# Antibody substitutions against ribosomal protein uL5

The target is uL5, a large ribosomal subunit protein from Neorickettsia; the binder is an antibody Fv with a heavy and a light chain. Every structure and every outcome here is computed, not measured: each verdict on binding comes from a score given to a predicted interface.

Target uL5: MLESEYHKSALARVMKEVGVDSPVKAPRFEKVCLSVGLGGASSDSKLLASAVEDLSLIAGQKAVVTVAKKSISSFKLRKGFPVGCRVTLRKRRMFDFINRLLYMALPDQKDFKGFTMRNFDGHGNMAFGLTEHIVFPEVDFDKTYRIIGMNVVVVTTASTDQLARILLSCYGFPFRD

Starting antibody: VH: QVQLQESGPGLVAPSQSLSITCTVSGFSLTNYIVNWVRQPPGKGLEWLGMIFRRGRTVYNSALKSRLSISKDNSKSQVFLKMNSLHTDDTARYYCARANFSPSGYWGQGTTVTVSS VL: DIVLTQSPASLSASVGETVTITCRASGNISGFLAWYQQKQGKSPQLLVYYASRLADGVPSRFSGSGSGTQYSLKINSLQPDDFGSYYCQHYYTPILTFGGGTKLEIK

Predicted complex (target, then binder):
């Protein structure tokens, strides 16, 4: 953000902390996946449309509806039914979102005190939930159909959670230990 | 009916402190961000800072050492304090409601003159 | 901090003309730009957000456009009520800045 200067500075910090002499050897962000799960509530067409629109505003690109891929052990299988929406961010749009997340949304997140190693999946990726999407300024509290939660997955090229934590910390992700 | 109203001292001597109160109605401070903006006579708008829904603050870089923003959610009031006033701090001071910024609702502003 | 440079600083035009005001950012702001109108002696009013979305109640003769570092506000078929000052503001970073303003005067 102030991008090229900020990114260069953060990359230099990552290289120093990891102990590599080349950017290609350092762990990097690959993508950020945003999703909203509505489950059975997705049958409310206004809620689904609002979720798609709000997620698209937050992401800066069009979100897609997600559908049920498998039946559950019940008589009435409903494969293909909408259950939510998602969007995948890469490159510049990913970093724009990270900036808004870190400096705009997380400071307003209820009960947020920082990330921990429990947010990592064991393979260098971090996931967490936001309870209210209105923490993003793109969503107007007066105009949204319903306050909804959303999930964020930060996918990295780091081979371990420890390397991923270094990467995220150098980019300003707040950790509490 | 969203409303914001600024109340300030009018005239303040140099080197003293400025305190302005923004009283809001028609919305809860727990749901919205409030910005502070000033405008010197005949000049443009200058963003001063903001207070997030949970009370975190961000300030204009040039003024950060002199500014303090706080609020009382139960009284629907937001407070701006500025120390070590100069004559060039003479301006009309506004508070405005925003999700972050863009600010869709503004107060009428209150004029503060810094003069001996 | 991102600096916003508005052009022109002052503009004279007649009712019925179409005018364009520009705002250039010192760094990429990815469409996180708002436009405000301020009439003499009044508070600013939001016209456009996210570069191109009209605020509620704003006439469609106003339109915003742009991306990256270059943004414009276009006012088609000027009305007498459109004369005043116009400001851009970014909200891409937590530290916000306004442009220097453009004064639109009747010719």
């Amino acid at each position: 953000m102030l991008e090229s200067e900020y990114h260069k500075s953060a990359l230099a910090r990552v290289m120093k902390e990891v102990g590599v002499d080349s950017p290609v050897k350092a762990p990097r962000f690959e993508k950020v996946c945003l999703s909203v799960g509505l489950g059975g509530a997705s049958s409310d067409s206004k809620l689904l449309a609002s979720a798609v629109e709000d997620l698209s505003l937050i992401a800066g690109q069009k979100a897609v509806v997600t559908v049920a891929k498998k039946s559950i052990s019940s008589f009435k299988l409903r494969k293909g039914f909408p259950v939510g929406c998602r969007v995948t961010l890469r490159k510049r749009r990913m970093f724009d979102f990270i900036n808004r997340l870190l400096y705009m949304a997380l400071p307003d997140q209820k009960d947020f005190k920082g990330f921990t190693m429990r947010n990592f999946d064991g393979h260098g990726n971090m996931a967490f939930g936001l309870t209210e999407h209105i923490v993003f300024p793109e969503v107007d509290f007066d105009k949204t159909y319903r306050i909804i939660g959303m999930n964020v997955v930060v996918v990295t090229t780091a081979s371990t959670d420890q390397l991923a934590r270094i990467l995220l910390s150098c980019y300003g992700f707040p950790f509490r230990d | 009916q969203v409303q914001l109203q600024e109340s300030g001292p009018g005239l303040v001597a140099p080197s003293q402190s400025l305190s302005i109160t923004c009283t809001v109605s028609g919305f809860s401070l727990t749901n919205y961000i409030v910005n502070w903006v000033r405008q010197p006579p005949g000049k443009g708008l200058e963003w001063l800072g903001m207070i997030f829904r949970r009370g975190r603050t961000v300030y204009n870089s040039a003024l950060k050492s002199r500014l303090s923003i706080s609020k009382d959610n139960s009284k629907s009031q937001v407070f701006l304090k500025m120390n070590s006033l100069h004559t060039d701090d003479t301006a009309r001071y506004y508070c405005a409601r925003a999700n972050f910024s863009p600010s869709g609702y503004w107060g009428q502003g209150t004029t503060v003159t810094v003069s001996s | 901090d991102i600096v916003l440079t508005q052009s022109p600083a002052s503009l004279s035009a007649s009712v019925g003309e179409t005018v364009t005001i520009t705002c250039r950012a010192s760094g990429n702001i990815s469409g996180f730009l708002a436009w405000y109108q301020q009439k003499q002696g009044k508070s600013p009013q939001l016209l456009v957000y996210y570069a191109s979305r009209l605020a509620d109640g704003v006439p469609s003769r106003f339109s915003g456009s742009g991306s990256g570092t270059q943004y414009s506000l276009k006012i088609n078929s000027l009305q007498p009520d459109d004369f005043g000052s116009y400001y851009c503001q970014h909200y891409y970073t937590p530290i916000l800045t306004f442009g220097g303003g453009t004064k639109l005067e009747i010719k």

Residues are numbered sequentially along each chain as shown. The site combines the target's helical residues D96 to R100, Y103, M104, P107 and D108 with a stretch from E132 to K143. It mixes greasy patches (M104, P107, P137, F141) with many charges (D96, R100, D108, E138, D142, K143). In the starting model, heavy-chain loops H1 and H2 cover F141, D142 and the D108 end, H3 reaches M104, P137 and D142, and the light chain sits over M1, D96, N99, R100 and K143. This starting antibody is the first baseline.

## 1. Heavy Y32->K + heavy R54->Q

Here heavy Y32->K + heavy R54->Q keeps predicted binding about steady, and the baseline stays. Y32, in H1, packs on the target's F141 and hydrogen-bonds to D142; K32 swaps this for a salt bridge with D142. R54, in H2, packs on D108, Q109 and K110 and hydrogen-bonds to the backbone of Q109, while Q54 keeps only D108. Both replacements are still polar, which may be why the losses balance out.

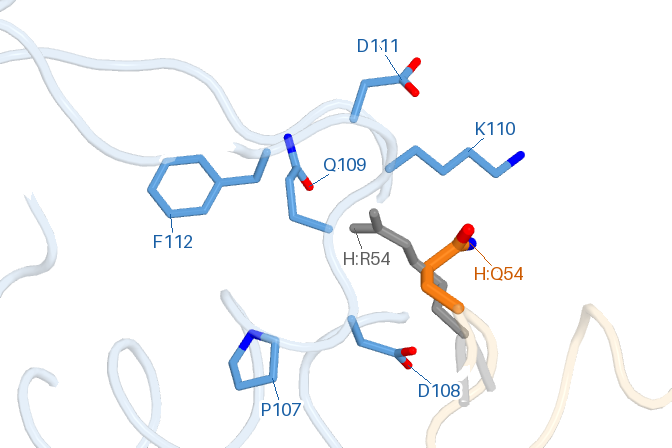
Close-up of heavy R54->Q, old side chain gray, new one orange and target residues blue, including D108, Q109 and K110. In every panel, a dashed line is a polar contact in that particular model; a bond that most other predictions lack is treated as absent in the text.

## 2. Light D56->E

Bottom line on light D56->E: poorer predicted binding, so the baseline stays. D56, in L2, forms a salt bridge with the target's K143. E56 carries the same charge, yet the model finds no reliable position for it. Since size is the plain difference, the longer side chain perhaps fits less well here.

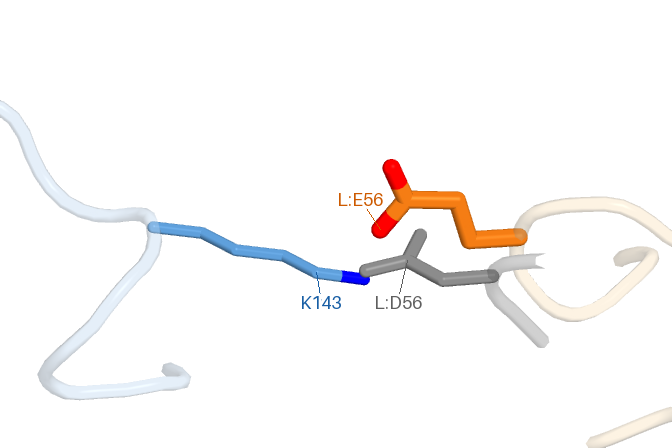
Close-up of light D56->E beside target residue K143.

## 3. Heavy R54->G

The sequence containing heavy R54->G is predicted to bind the target far more loosely, and it is set aside. The baseline arginine lies along D108, Q109 and K110 and hydrogen-bonds to the backbone of Q109. Glycine has no side chain to replace any of that, the likely reason for the drop, and its own placement is uncertain.

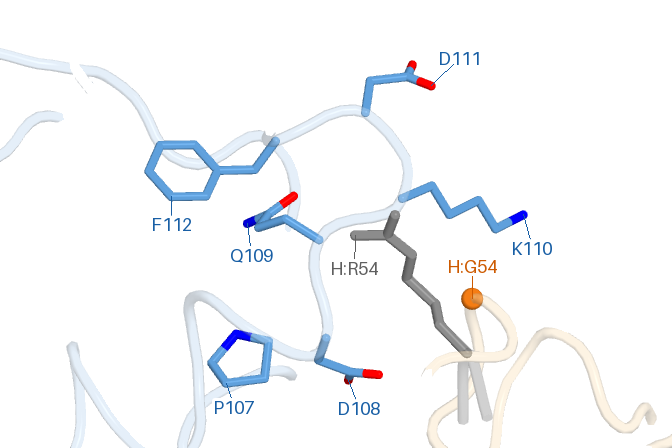
Close-up of heavy R54->G with target residues D108, Q109 and K110.

## 4. Heavy F52->W

The binder bearing heavy F52->W is predicted to stick to the target about as well as the baseline, which is kept. F52, in H2, packs on the target's M104 and D108; W52 packs on P107 and D108 instead. Nearby, heavy R53 loses its backbone hydrogen bond to D108 and its packing there, and light Y92 loses its hydrogen bond to D96. Tryptophan is still a large aromatic, which may offset those losses.

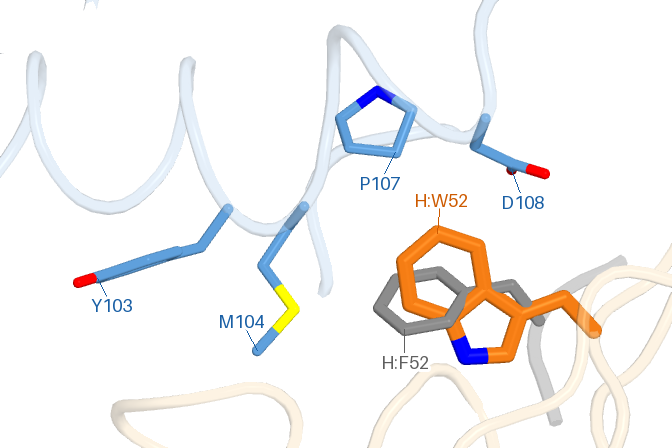
Close-up of heavy F52->W with target residues M104, P107 and D108.

## 5. Heavy F100->L + light Y91->D

Variant heavy F100->L + light Y91->D, scored against the target: a predicted gain in affinity, and this mutant becomes the baseline. In H3, F100 packs on M104 and P137, while L100 keeps only P137. In L3, residue 91 holds its backbone hydrogen bond to the target's R100, and D91 adds a salt bridge with that arginine. Opposite charges suit each other, but the two substitutions arrive together, so neither can be given the credit.

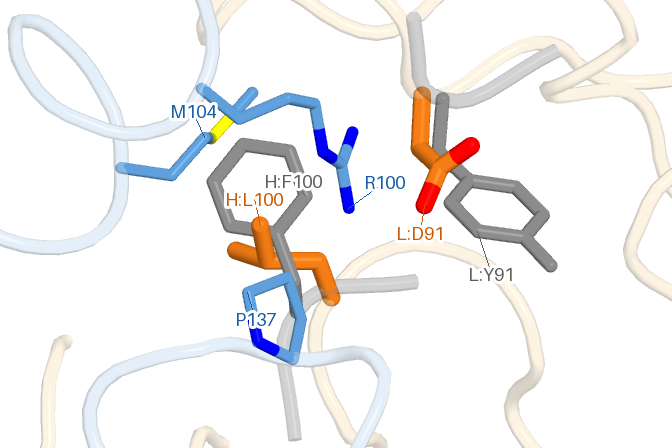
Close-up of heavy F100->L and light Y91->D with target residues R100, M104 and P137.

## 6. Light Y50->K + light D56->S

Here light Y50->K + light D56->S leaves predicted binding about where it was, and the baseline stands. Both positions are in L2. Y50 packs on the target's E138, whereas K50 makes only slight contact with L57 and G60. D56 gives up its salt bridge with K143, and S56 just grazes that lysine. Perhaps neither original contact contributes much to the score.

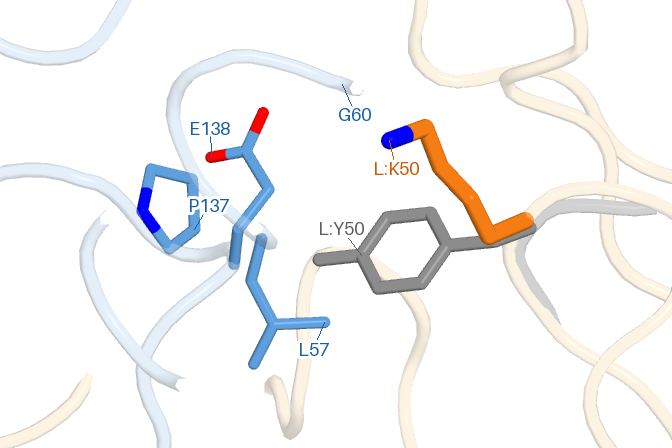
Close-up of light Y50->K with target residues L57, G60 and E138.

## 7. Light Y92->D

Bottom line on light Y92->D: far poorer predicted binding, and the baseline is unchanged. Y92, in L3, packs on the target's M1, hydrogen-bonds to D96 and makes a backbone hydrogen bond to N99. D92 has no dependable position in the model. A likely reason is that the substitution removes a large aromatic ring and puts a negative charge near the negative D96.

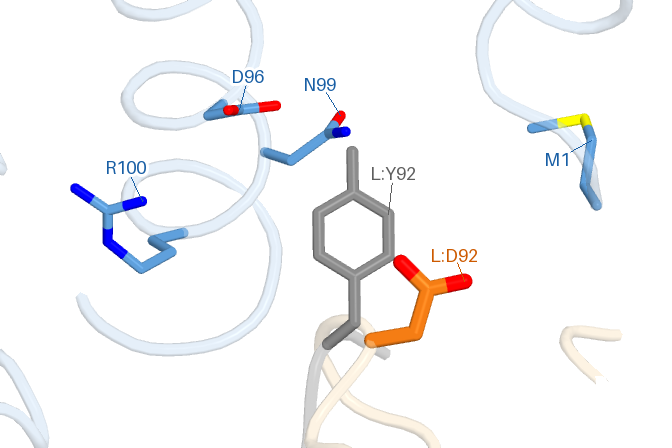
Close-up of light Y92->D with target residues M1, D96 and N99.

## 8. Heavy R53->F

The sequence containing heavy R53->F is predicted to bind the target far more loosely, and the baseline stays. R53, in H2, has a salt bridge with D108, a backbone hydrogen bond to the same residue, packing on D108 and I134, and a side-chain hydrogen bond to the backbone of I134. F53 is not placed with confidence. Phenylalanine has no charge to offer D108, which probably accounts for much of the loss.

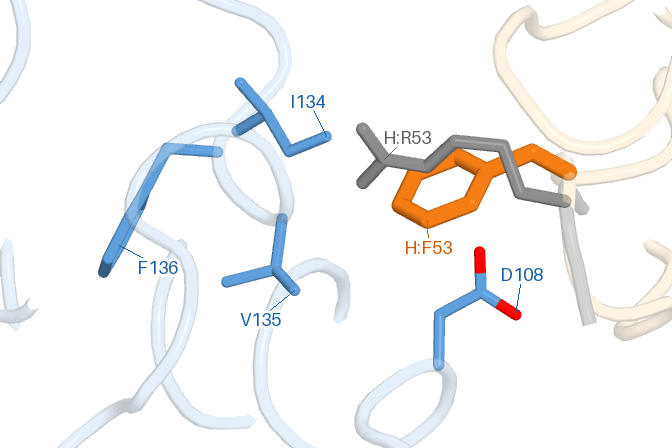
Close-up of heavy R53->F with target residues D108 and I134.

## 9. Heavy F52->L + heavy R53->F

The binder bearing heavy F52->L + heavy R53->F is predicted to stick to the target far worse than the baseline, which carries on. F52 packs on M104 and D108, and R53 makes the D108 and I134 contacts just described; neither replacement has a trustworthy position. R53->F alone already gives a loss of this size, so the pair reveals little about leucine at 52.

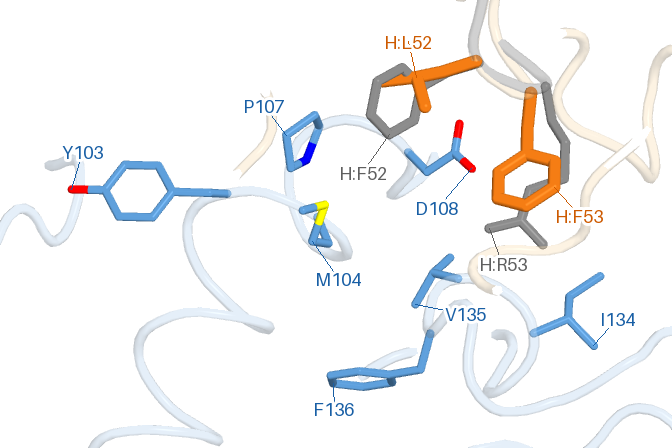
Heavy R53->F and heavy F52->L laid onto the earlier design's pose, with target residues M104, D108 and I134.

## 10. Light S30->I

Variant light S30->I, scored against the target: a large predicted loss in affinity, so the baseline stays. S30, in L1, hydrogen-bonds to the target's D96. Isoleucine is bulkier and its side chain cannot hydrogen-bond, a poor match for a charged aspartate and a plausible cause of the drop. The model does not settle on a position for I30.

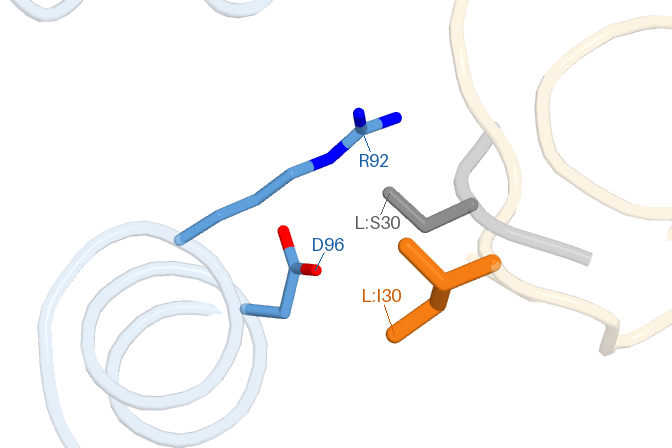
Close-up of light S30->I with target residues R92 and D96.

## 11. Light Y92->L

Here light Y92->L lowers predicted binding, and the baseline holds. The tyrosine's packing on M1, its hydrogen bond to D96 and its backbone hydrogen bond to N99 give way to faint contact with D96 and R100. The neighboring light D91 also loses its salt bridge with R100. Leucine is greasy but has neither the ring nor the hydroxyl, which may be what this spot misses.

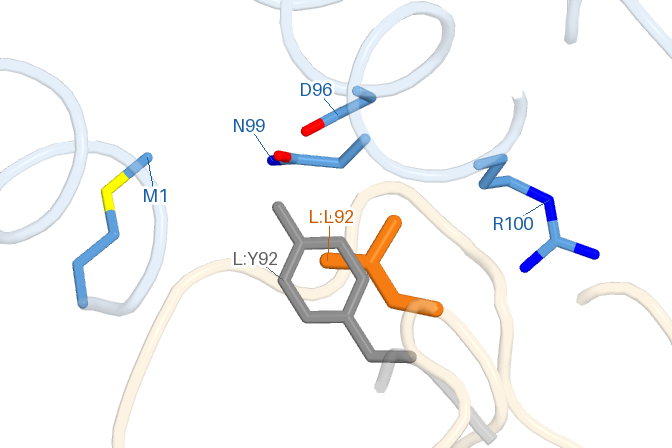
Close-up of light Y92->L with target residues M1, D96, N99 and R100.

## 12. Light L96->F

Bottom line on light L96->F: much improved predicted binding, and this mutant is the new baseline. L96, at the end of L3, has no steady contact with the target, while F96 packs on M104. Heavy M50 now packs on M104 too, light T93 packs on N99, and light Y92 gains a backbone hydrogen bond to R100. The salt bridge between light D91 and R100 disappears. The larger aromatic side chain probably helps by covering greasy M104.

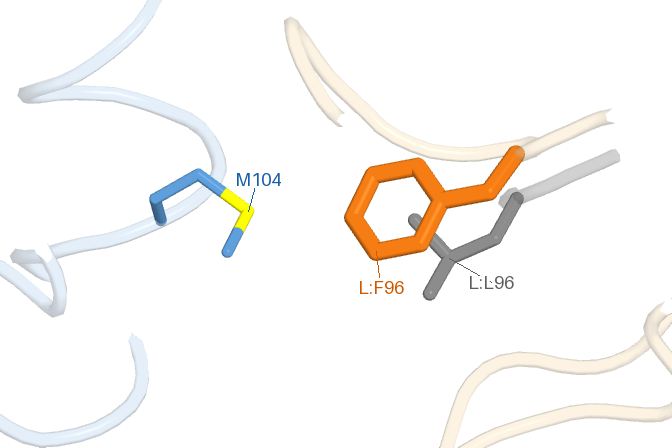
Close-up of light L96->F with target residue M104.

## 13. Heavy Y32->N + heavy P102->N

The sequence containing heavy Y32->N + heavy P102->N is predicted to bind the target with about the same tightness, and the baseline stays. Y32 now hydrogen-bonds to D140 and D142 and packs on F141 and D142, yet N32 keeps no steady contact. In H3, P102 packs on K143, while N102 packs on and hydrogen-bonds to D140. The new polar contact may make up for what is lost at 32, though the pair cannot be separated.

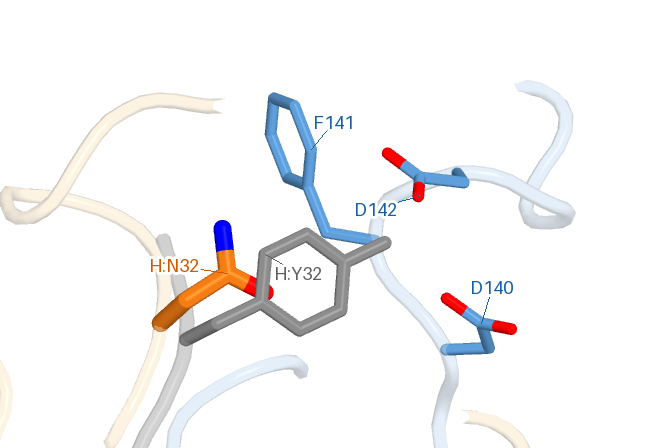
Close-up of heavy Y32->N with target residues D140, F141 and D142.

## 14. Heavy L100->M + light D56->G

The binder bearing heavy L100->M + light D56->G is predicted to stick to the target about as well as the baseline, which is retained. L100 packs on P137; M100, also greasy, packs there and on E138. G56 loses the salt bridge that D56 makes with K143. The added packing may offset that loss, or both effects may be small.

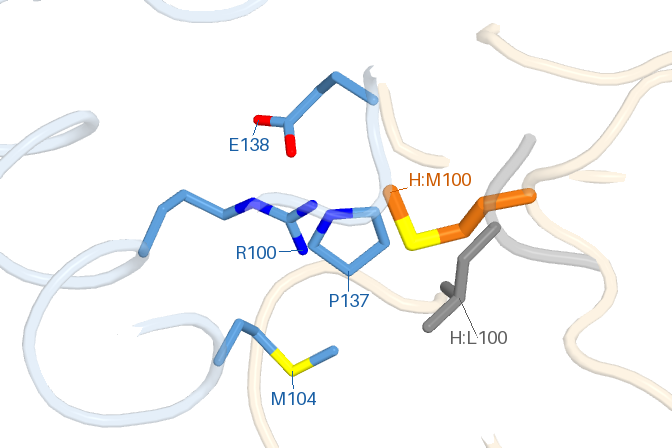
Close-up of heavy L100->M with target residues P137 and E138.

## 15. Light G31->N + light D91->Y

Variant light G31->N + light D91->Y, scored against the target: a predicted gain in affinity, and this mutant becomes the baseline. In L1, neither G31 nor N31 has a steady contact with the target. At 91 the starting tyrosine returns, and the backbone hydrogen bond to R100 is there before and after. The contacts do not explain the gain, and it cannot be assigned to either substitution.

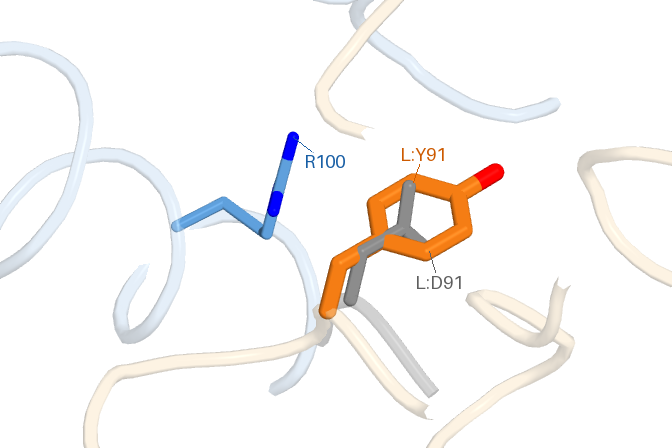
Close-up of light D91->Y with target residue R100.

## 16. Heavy F52->H

Here heavy F52->H greatly lowers predicted binding, and the baseline remains. H52 packs on M104, P107 and D108 just as F52 does, and heavy R54 even gains a hydrogen bond to the backbone of D108. The contact list therefore does not explain the drop. Histidine is smaller and more polar than phenylalanine, so it may simply suit M104 and P107 less.

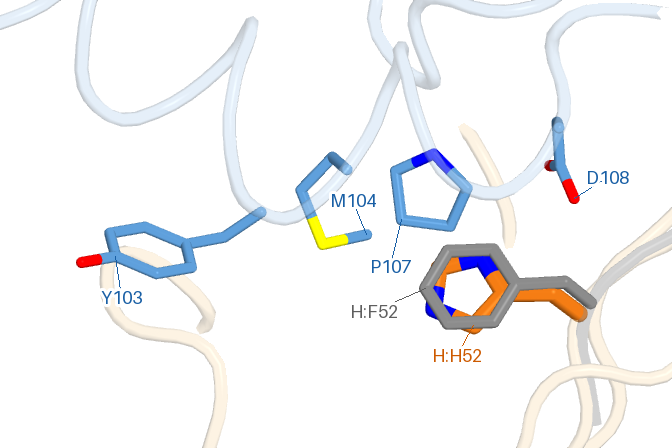
Close-up of heavy F52->H with target residues M104, P107 and D108.

## 17. Light P94->Y

Bottom line on light P94->Y: far poorer predicted binding, and the baseline stays. P94, in L3, packs on M104, whereas Y94 packs on Y103. Elsewhere in the light chain, N28 loses its hydrogen bond to D96, S30 its packing on D96, and F32 its packing on E138. The bulkier tyrosine may disturb how the light chain settles.

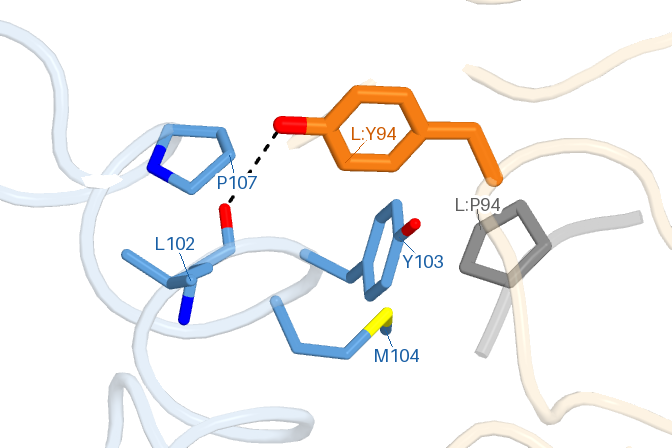
Close-up of light P94->Y with target residues Y103 and M104.

## The final design

The overall best is the mutant from section 15. It differs from the start by heavy F100->L, light G31->N and light L96->F, and is predicted to bind far better.

Final antibody: VH: QVQLQESGPGLVAPSQSLSITCTVSGFSLTNYIVNWVRQPPGKGLEWLGMIFRRGRTVYNSALKSRLSISKDNSKSQVFLKMNSLHTDDTARYYCARANLSPSGYWGQGTTVTVSS VL: DIVLTQSPASLSASVGETVTITCRASGNISNFLAWYQQKQGKSPQLLVYYASRLADGVPSRFSGSGSGTQYSLKINSLQPDDFGSYYCQHYYTPIFTFGGGTKLEIK

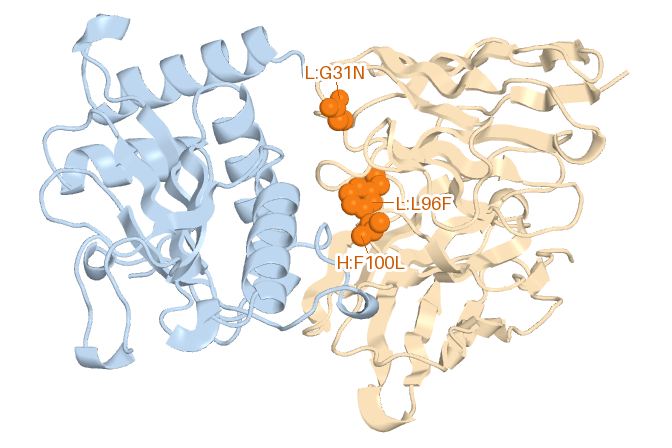
The whole final complex, target pale blue and binder pale orange, with side chains that differ from the start as orange spheres.

## What this target wants from a binder

The predictions favor a greasy, aromatic center over M104. Light 96 is the clearest case, since phenylalanine there brings a large gain by itself. Heavy 52 also favors a large aromatic: tryptophan holds steady and histidine fails. Light 94 favors compact proline over tyrosine.

Around that center, polar and charged side chains matter. Heavy 53 favors arginine, facing D108. Heavy 54 favors a side chain with reach; glycine costs a great deal, while glutamine is tolerated, though only seen alongside Y32->K. Near D96, light 30 favors small, polar serine over isoleucine, and light 92 favors tyrosine, with leucine worse and aspartate far worse.

Other positions look more forgiving. Heavy 32 accepts lysine or asparagine, and heavy 100 accepts leucine or methionine, all in paired substitutions. Light 56 tolerates serine or glycine in pairs, but not glutamate alone, so its salt bridge with K143 seems dispensable. Light 31 and 91 remain unresolved, because their changes come only in pairs.

The predictions advise against removing the arginines facing the D108 end, placing a negative or purely greasy side chain near D96, and adding bulk at light 94. They also warn that a preserved contact list does not guarantee a preserved score.